Mutating a minibinder against a Desulfobotulus phasin

The target is a phasin protein from Desulfobotulus, possibly a single domain of it.

Target sequence: MEPKIIAKQILDFQKTLLNNFYTTHAAVQDQGEKITRQILDPLPQVPQQTKDLVHNWITTVRQGQEKVKKFQDESLNRMERFIQETPQN

Starting binder, 92 residues: DDDDDDDEDLIEVLVLQILLFFNTVVLQTVGQFSFRGILGVIAKFPKNGESPEELERELRKVKKFGKKIMDRVIDALKALSKILKEIEKRRS

In silico complex, binder last:
Amino acid sequence: MEPKIIAKQILDFQKTLLNNFYTTHAAVQDQGEKITRQILDPLPQVPQQTKDLVHNWITTVRQGQEKVKKFQDESLNRMERFIQETPQN
Amino acid sequence: DDDDDDDEDLIEVLVLQILLFFNTVVLQTVGQFSFRGILGVIAKFPKNGESPEELERELRKVKKFGKKIMDRVIDALKALSKILKEIEKRRS
């Protein structure tokens, strides 16, 4: 089996694993946010400042994860080009 | 025929892919840990009679820890990008 073909197959497999990993964790995070809104927001004894702090942190985590995903997607595309441009034989 | 150099570069790229994957796992763990920490603090609030100030202090600890880990992941990704640039430069 050609090393270039093996590297491309491993890259495609890792792209699939990363996408599945991100999708699964995004779904868990969305569900956790929904539960937080259902439990935290109706509590009258919790100050609005505290509710805002929680929601701001949720937003910060989501934005950080999106930034990391963009970086990972760009890095995977660069690695794919590097593999495709590697001479064979 | 410089097949060994090309093969070594491909191996380095594959190692970078593995490190990228582990950084993704770490970041997703931080997200889940932050939600579990927040829910745990909220669940204690009405039961333990904690003041709003104490609740905020505990939530800020969870936020500080999560941000610390997220910043380390971002630094690792910057290092990986730098290594990839060096590999690409060899091919110039």

All structures and binding changes here are predictions from a computational model that scores interfaces, and none was measured.

The first variant changed the binder by I38→W and E88→D, and it ranked worse than the starting design. In the binder's first helix, I38 had rested against target V54 and W57, while E88 in the second helix formed a salt bridge with target R78. The variant could not be placed on the target reliably, so its new contacts are unknown. Tryptophan may have been too bulky, or aspartate too short to reach the arginine.

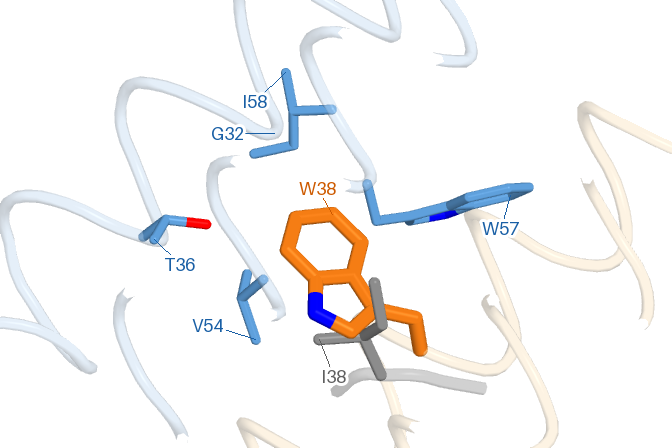
I38→W near target V54, W57 and I58, with the old side chain in gray, the new one in orange and target residues in blue. Here and below, any dashes link polar atoms that lie close in one sampled model; the text goes by what most predictions agree on, which may be fewer bonds.

L10→H with I42→M, also made on the starting design, was inferior by the score. Both sites lie in the first helix, where L10 had touched target P3, I83 and T86, and I42 had touched target L40. Again no dependable arrangement emerged. A polar histidine might fit poorly among largely nonpolar neighbors, though methionine could also have been responsible.

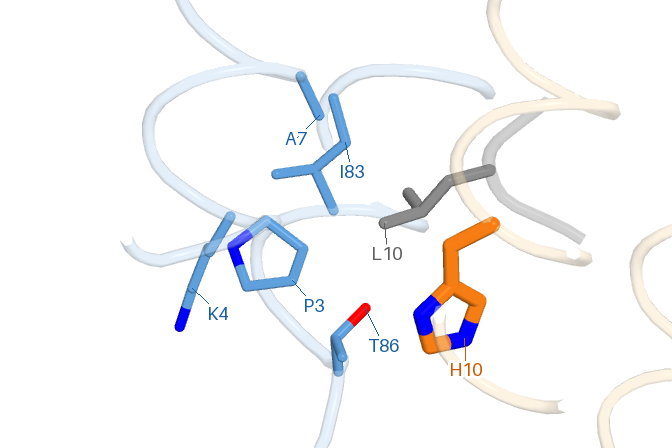
L10→H with target P3, A7, I83 and T86.

V25→K and L84→I together ranked worse, so the starting design remained the parent. V25 had leaned on the ring of target F21, and L84 on target R78 and M79. The variant's position on the target was uncertain. Lysine brings charge to a hydrophobic contact, and isoleucine branches closer to the helical backbone than leucine does, so either could have been disruptive.

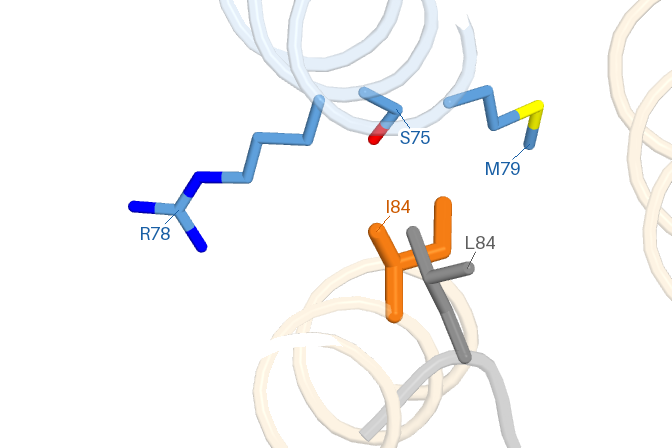
L84→I with target S75, R78 and M79.

Next came L27→F and S81→M, which ranked far better and became the parent. In the first helix, F27 kept the leucine's contacts with target Q65 and V68 and added G64. Glycine has no side chain, which plausibly leaves room for a ring to settle against the target helix. In the second helix, M81 gave up serine's hydrogen bond to target R78 but lay along F71, E74, S75 and R78. Both larger side chains reached more of the target, and the gain belongs to the pair.

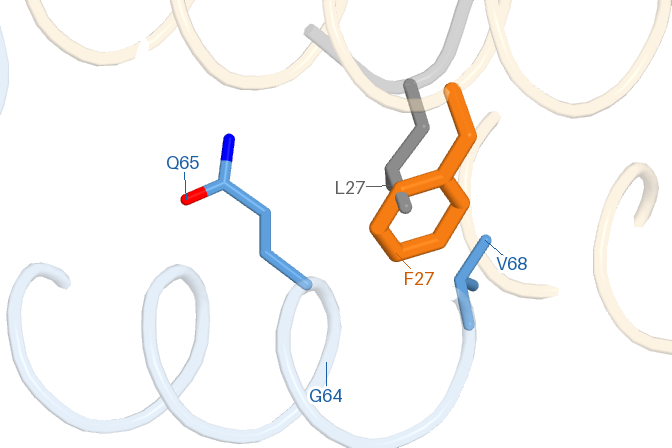
L27→F with target G64, Q65 and V68.

A variant with D9→M, I18→F and E56→H was superior to that parent, and all three mutations were kept. M9 touched target F82 as the aspartate had, but offered the ring a nonpolar partner. I18 had only grazed target Q14, whereas F18 met I10. In the second helix, E56 had hardly reached target Q49 and T50, while H56 contacted both, added L53 and made a hydrogen bond to T50. Any of these could have contributed.

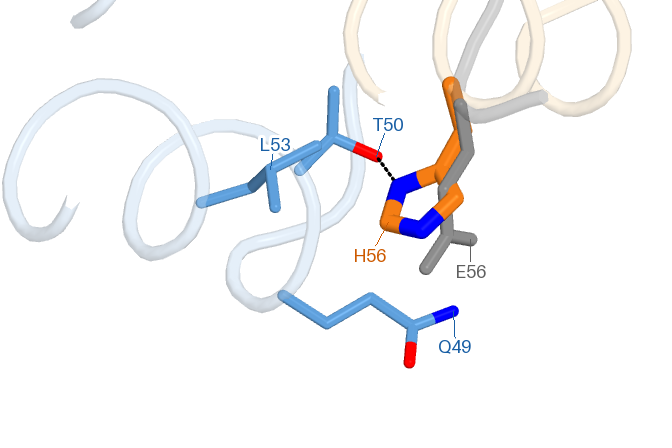
E56→H with target Q49, T50 and L53.

The combination of I42→M, K67→M and K85→Q ranked far worse. The binder shifted, and position 42 left target I39 and L40 for E74 and R78, far along the chain. M67 lost the lysine's contact with target W57. Q85 removed a positive charge from beside target R78, but no longer touched the target consistently. I42→M had now appeared in two losing variants, which makes it a suspect, although it was never tested alone.

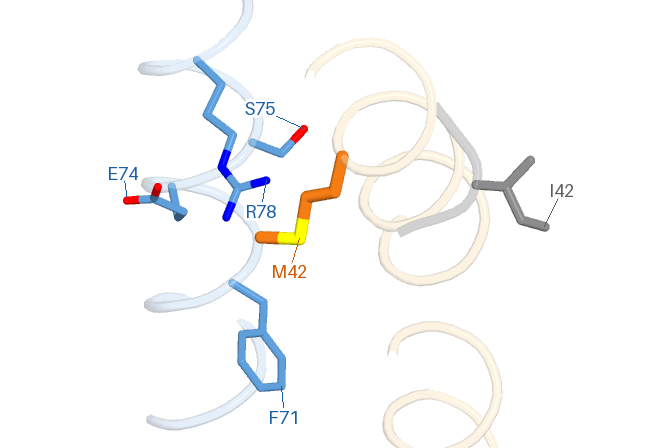
I42→M with target F71, E74, S75 and R78, the old binder overlaid on the new pose.

Q28→N with I87→V left the ranking about level, and the parent stayed. Q28 had lain against target F21, Y22 and Q65. The shorter asparagine let go of the rings and formed a hydrogen bond to Q65, while V87 still reached target F82 as the isoleucine had. The new bond may have offset the lost packing.

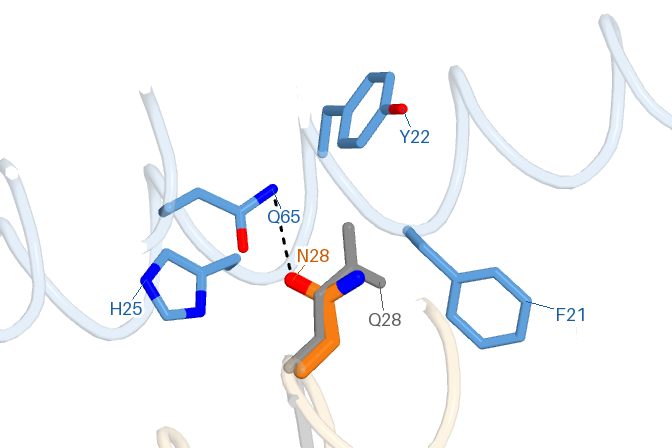
Q28→N with target F21, Y22, H25 and Q65.

Q17→E and M81→I also scored about even with the parent and were not kept. E17 retained glutamine's neighbors, target L11, Q14 and M79, with the hydrogen bond to Q14 now involving backbone. I81 held on to target F71 and E74 but lost S75. A similarly sized acid at 17 and another hydrophobic residue at 81 seemed tolerable together.

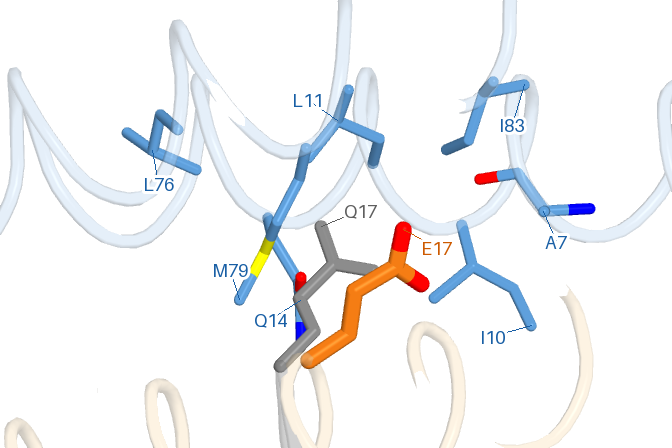
Q17→E with target L11, Q14, L76 and M79.

With L84→Y and R91→Q, both late in the second helix, the ranking hardly moved, so the parent was retained. Y84 traded leucine's packing against target M79 for hydrogen bonds to the backbone of S75 and M79, and still touched S75 and R78. Q91 remained beside target F82 but lost arginine's hydrogen bonds to F82, E85 and T86. A gain at one site may have hidden a loss at the other.

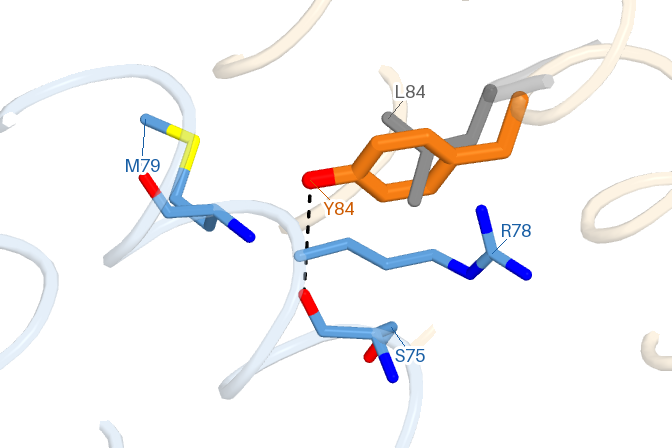
L84→Y with target S75, R78 and M79.

F45→M paired with P52→E was inferior by the score. F45 had spread across a target loop at L43, Q45 and V46, and methionine reached only V46. E52 touched target P47 just as the proline had. Losing the broad ring is the more visible explanation, but replacing a rigid proline early in the second helix could also have mattered.

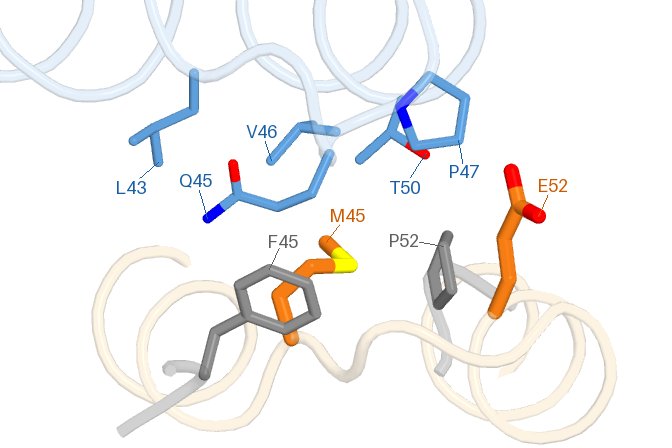
F45→M and P52→E with target L43, Q45, V46 and P47.

Q28→N returned alongside P46→K, and this variant ranked better and took over as the parent. N28 lost the glutamine's contact with target Y22, kept F21 and Q65, and made a hydrogen bond to H25, as did binder Q32. P46 had made no lasting contact, whereas K46 touched target L43, presumably through its hydrocarbon stem. Removing proline may also have eased the end of the first helix. Since N28 had brought no gain with V87, its value here cannot be separated from that of K46.

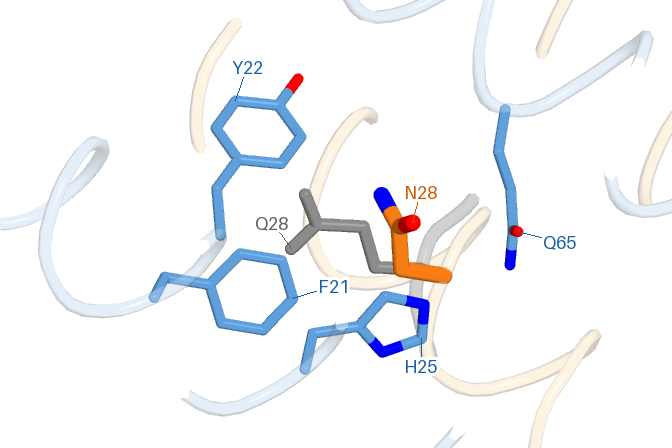
Q28→N with target F21, Y22, H25 and Q65.

L39→I and K63→I produced a superior variant, and both were carried forward. Binder I39 kept the leucine's contacts with target I35 and T36 and added the target's own I39. I63 met target L53 and W57 as the lysine had, but without a charge beside those nonpolar side chains. Binder F35 also reached target V61. Better hydrophobic matching is a reasonable interpretation.

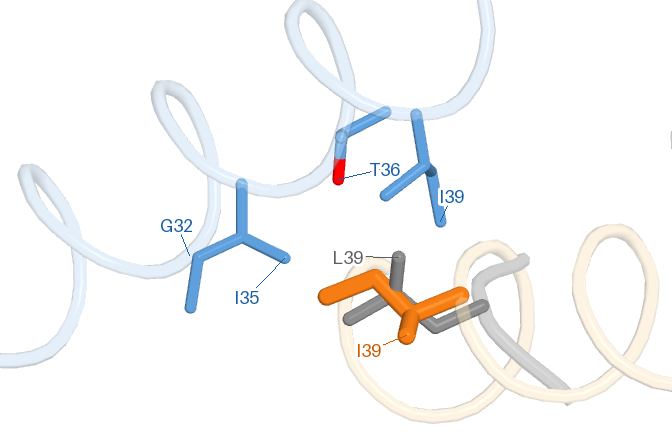
L39→I with target G32, I35, T36 and I39.

Q32→R with R60→Y made little difference to the ranking and was set aside. R32 preserved the hydrogen bond to target H25 and the contact with V28, though it no longer packed against the histidine. Y60 touched target L53, as the arginine had. Neither found a new partner, consistent with the flat result.

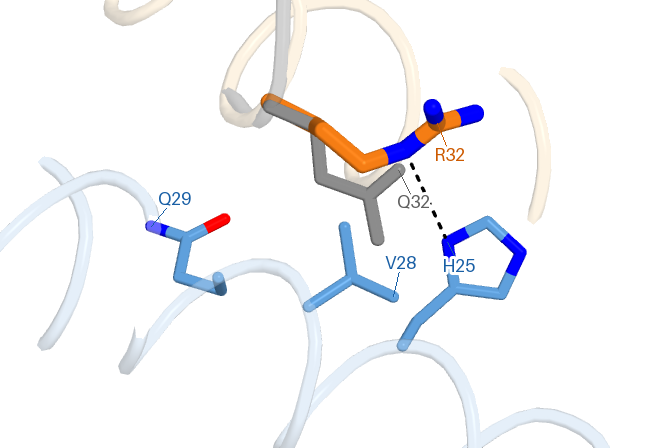
Q32→R with target H25, V28 and Q29.

D3→T, N28→D and K46→L together ranked on a par with the parent, which stayed in place. Position 3 only brushed target N89 before and after. D28 sat against target F21, H25 and Q65 but lacked asparagine's hydrogen bond to Q65. L46 touched target L43 as the lysine had, suggesting that this contact does not require a positive charge.

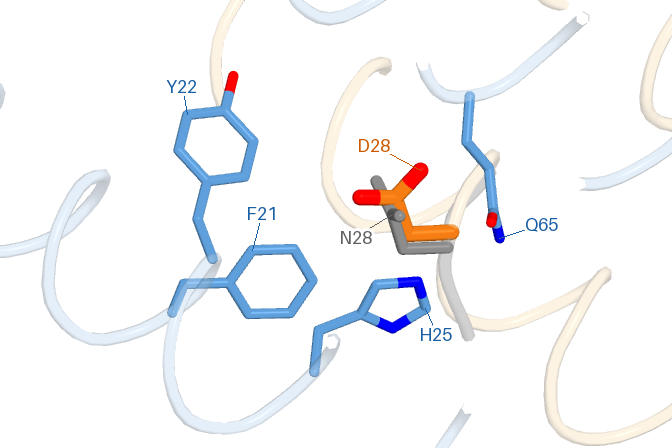
N28→D with target F21, Y22, H25 and Q65.

The variant carrying D6→S and F27→R ranked worse. S6 lost the aspartate's contacts with target T86 and P87. R27 still reached target Q65 and V68 but left G64, the contact gained when phenylalanine arrived. That fits a preference for a flat, nonpolar ring at 27, although the loss at 6 may share the blame.

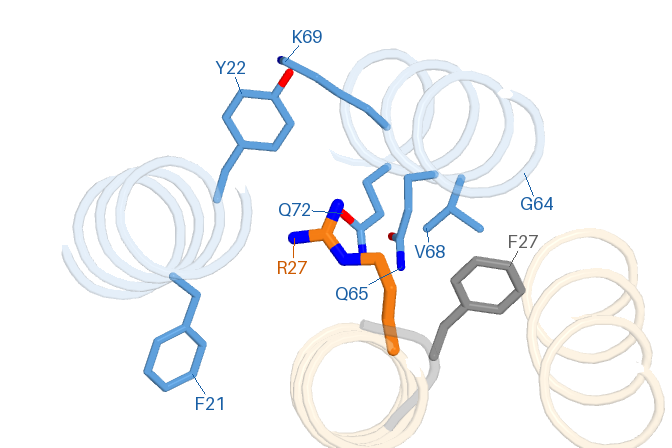
F27→R with target G64, Q65, V68 and nearby residues.

D7→V, F21→Y and I38→K were, as a set, far inferior by the score. Each kept its target partners: P3 for position 7, L17 and L18 for position 21, and V54 for position 38. Those contacts alone do not explain the drop. A charge beside V54 or a hydroxyl among leucines could have been costly, and elsewhere binder S34 lost its packing against target W57.

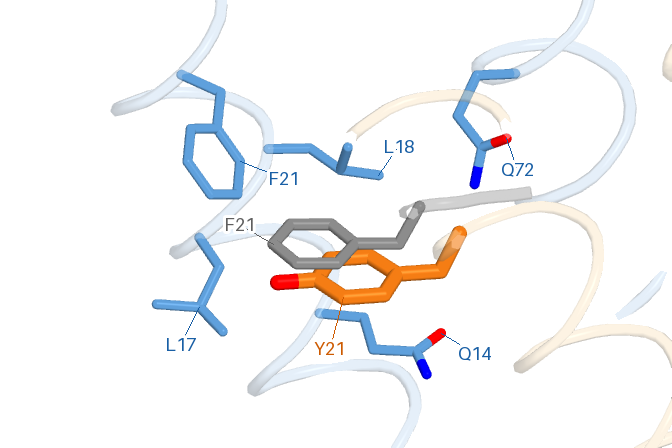
F21→Y with target Q14, L17, L18, F21 and Q72.

F21→N with G66→A ranked better and became the parent. Binder N21 abandoned the ring's contacts with target L17 and L18 and formed a hydrogen bond to Q72, which binder T24 no longer did. Nearby, binder Q17 gained a hydrogen bond to target S75. G66 had scarcely touched target W57, while A66 placed a methyl group against it, and alanine generally favors a helix more than glycine does. Position 21 apparently did not need an aromatic ring, though either mutation could have driven the gain.

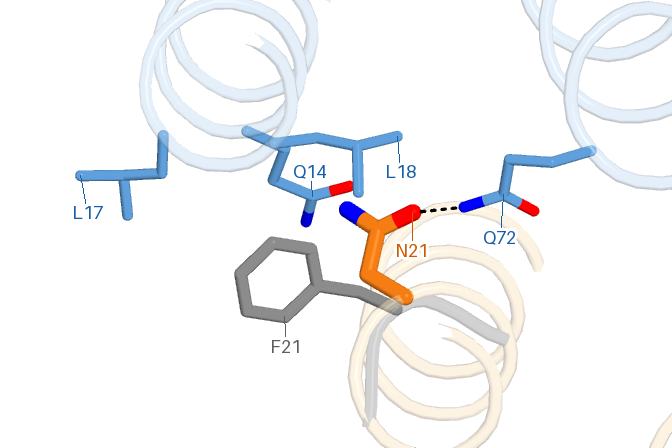
F21→N with target Q14, L17, L18 and Q72.

That variant was the best overall, ranking far better than the start with a confidently predicted interface. It carried D9→M, I18→F, F21→N, L27→F, Q28→N, L39→I, P46→K, E56→H, K63→I, G66→A and S81→M.

Final binder: DDDDDDDEMLIEVLVLQFLLNFNTVVFNTVGQFSFRGIIGVIAKFKKNGESPEELHRELRKVIKFAKKIMDRVIDALKALMKILKEIEKRRS

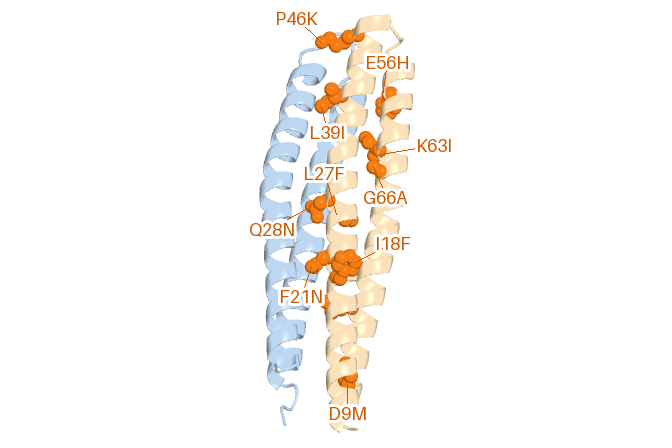
The whole final complex, with the target in pale blue, the binder in pale orange and side chains that differ from the start as orange spheres.

For this target, the predictions favor a long, mostly hydrophobic interface on both binder helices, with the caution that every mutation was judged in company. In the first helix, they favor a ring at 27 over target G64, Q65 and V68, and another at 45 against the L43 to V46 loop. Nonpolar binder residues at 9, 10 and 13 cover target M79, F82 and I83, while F35, I38, I39 and I42 meet the target's middle stretch from Q29 to V61. In the second helix, the preferred design puts isoleucine at 63 and alanine at 66 beside target W57, and a hydrophobic residue at 81 against target F71 and E74.

Polar side chains appear to suit sites where they find hydrogen-bond partners: binder N21 with target Q72, N28 and Q32 with target H25, and H56 with target T50. Binder E88 keeps its salt bridge to target R78. The predictions argue against positive charges at binder 25, 27 and 38, histidine at 10, tryptophan at 38, and methionine in place of I42 or F45, all of which appeared only in variants that ranked worse.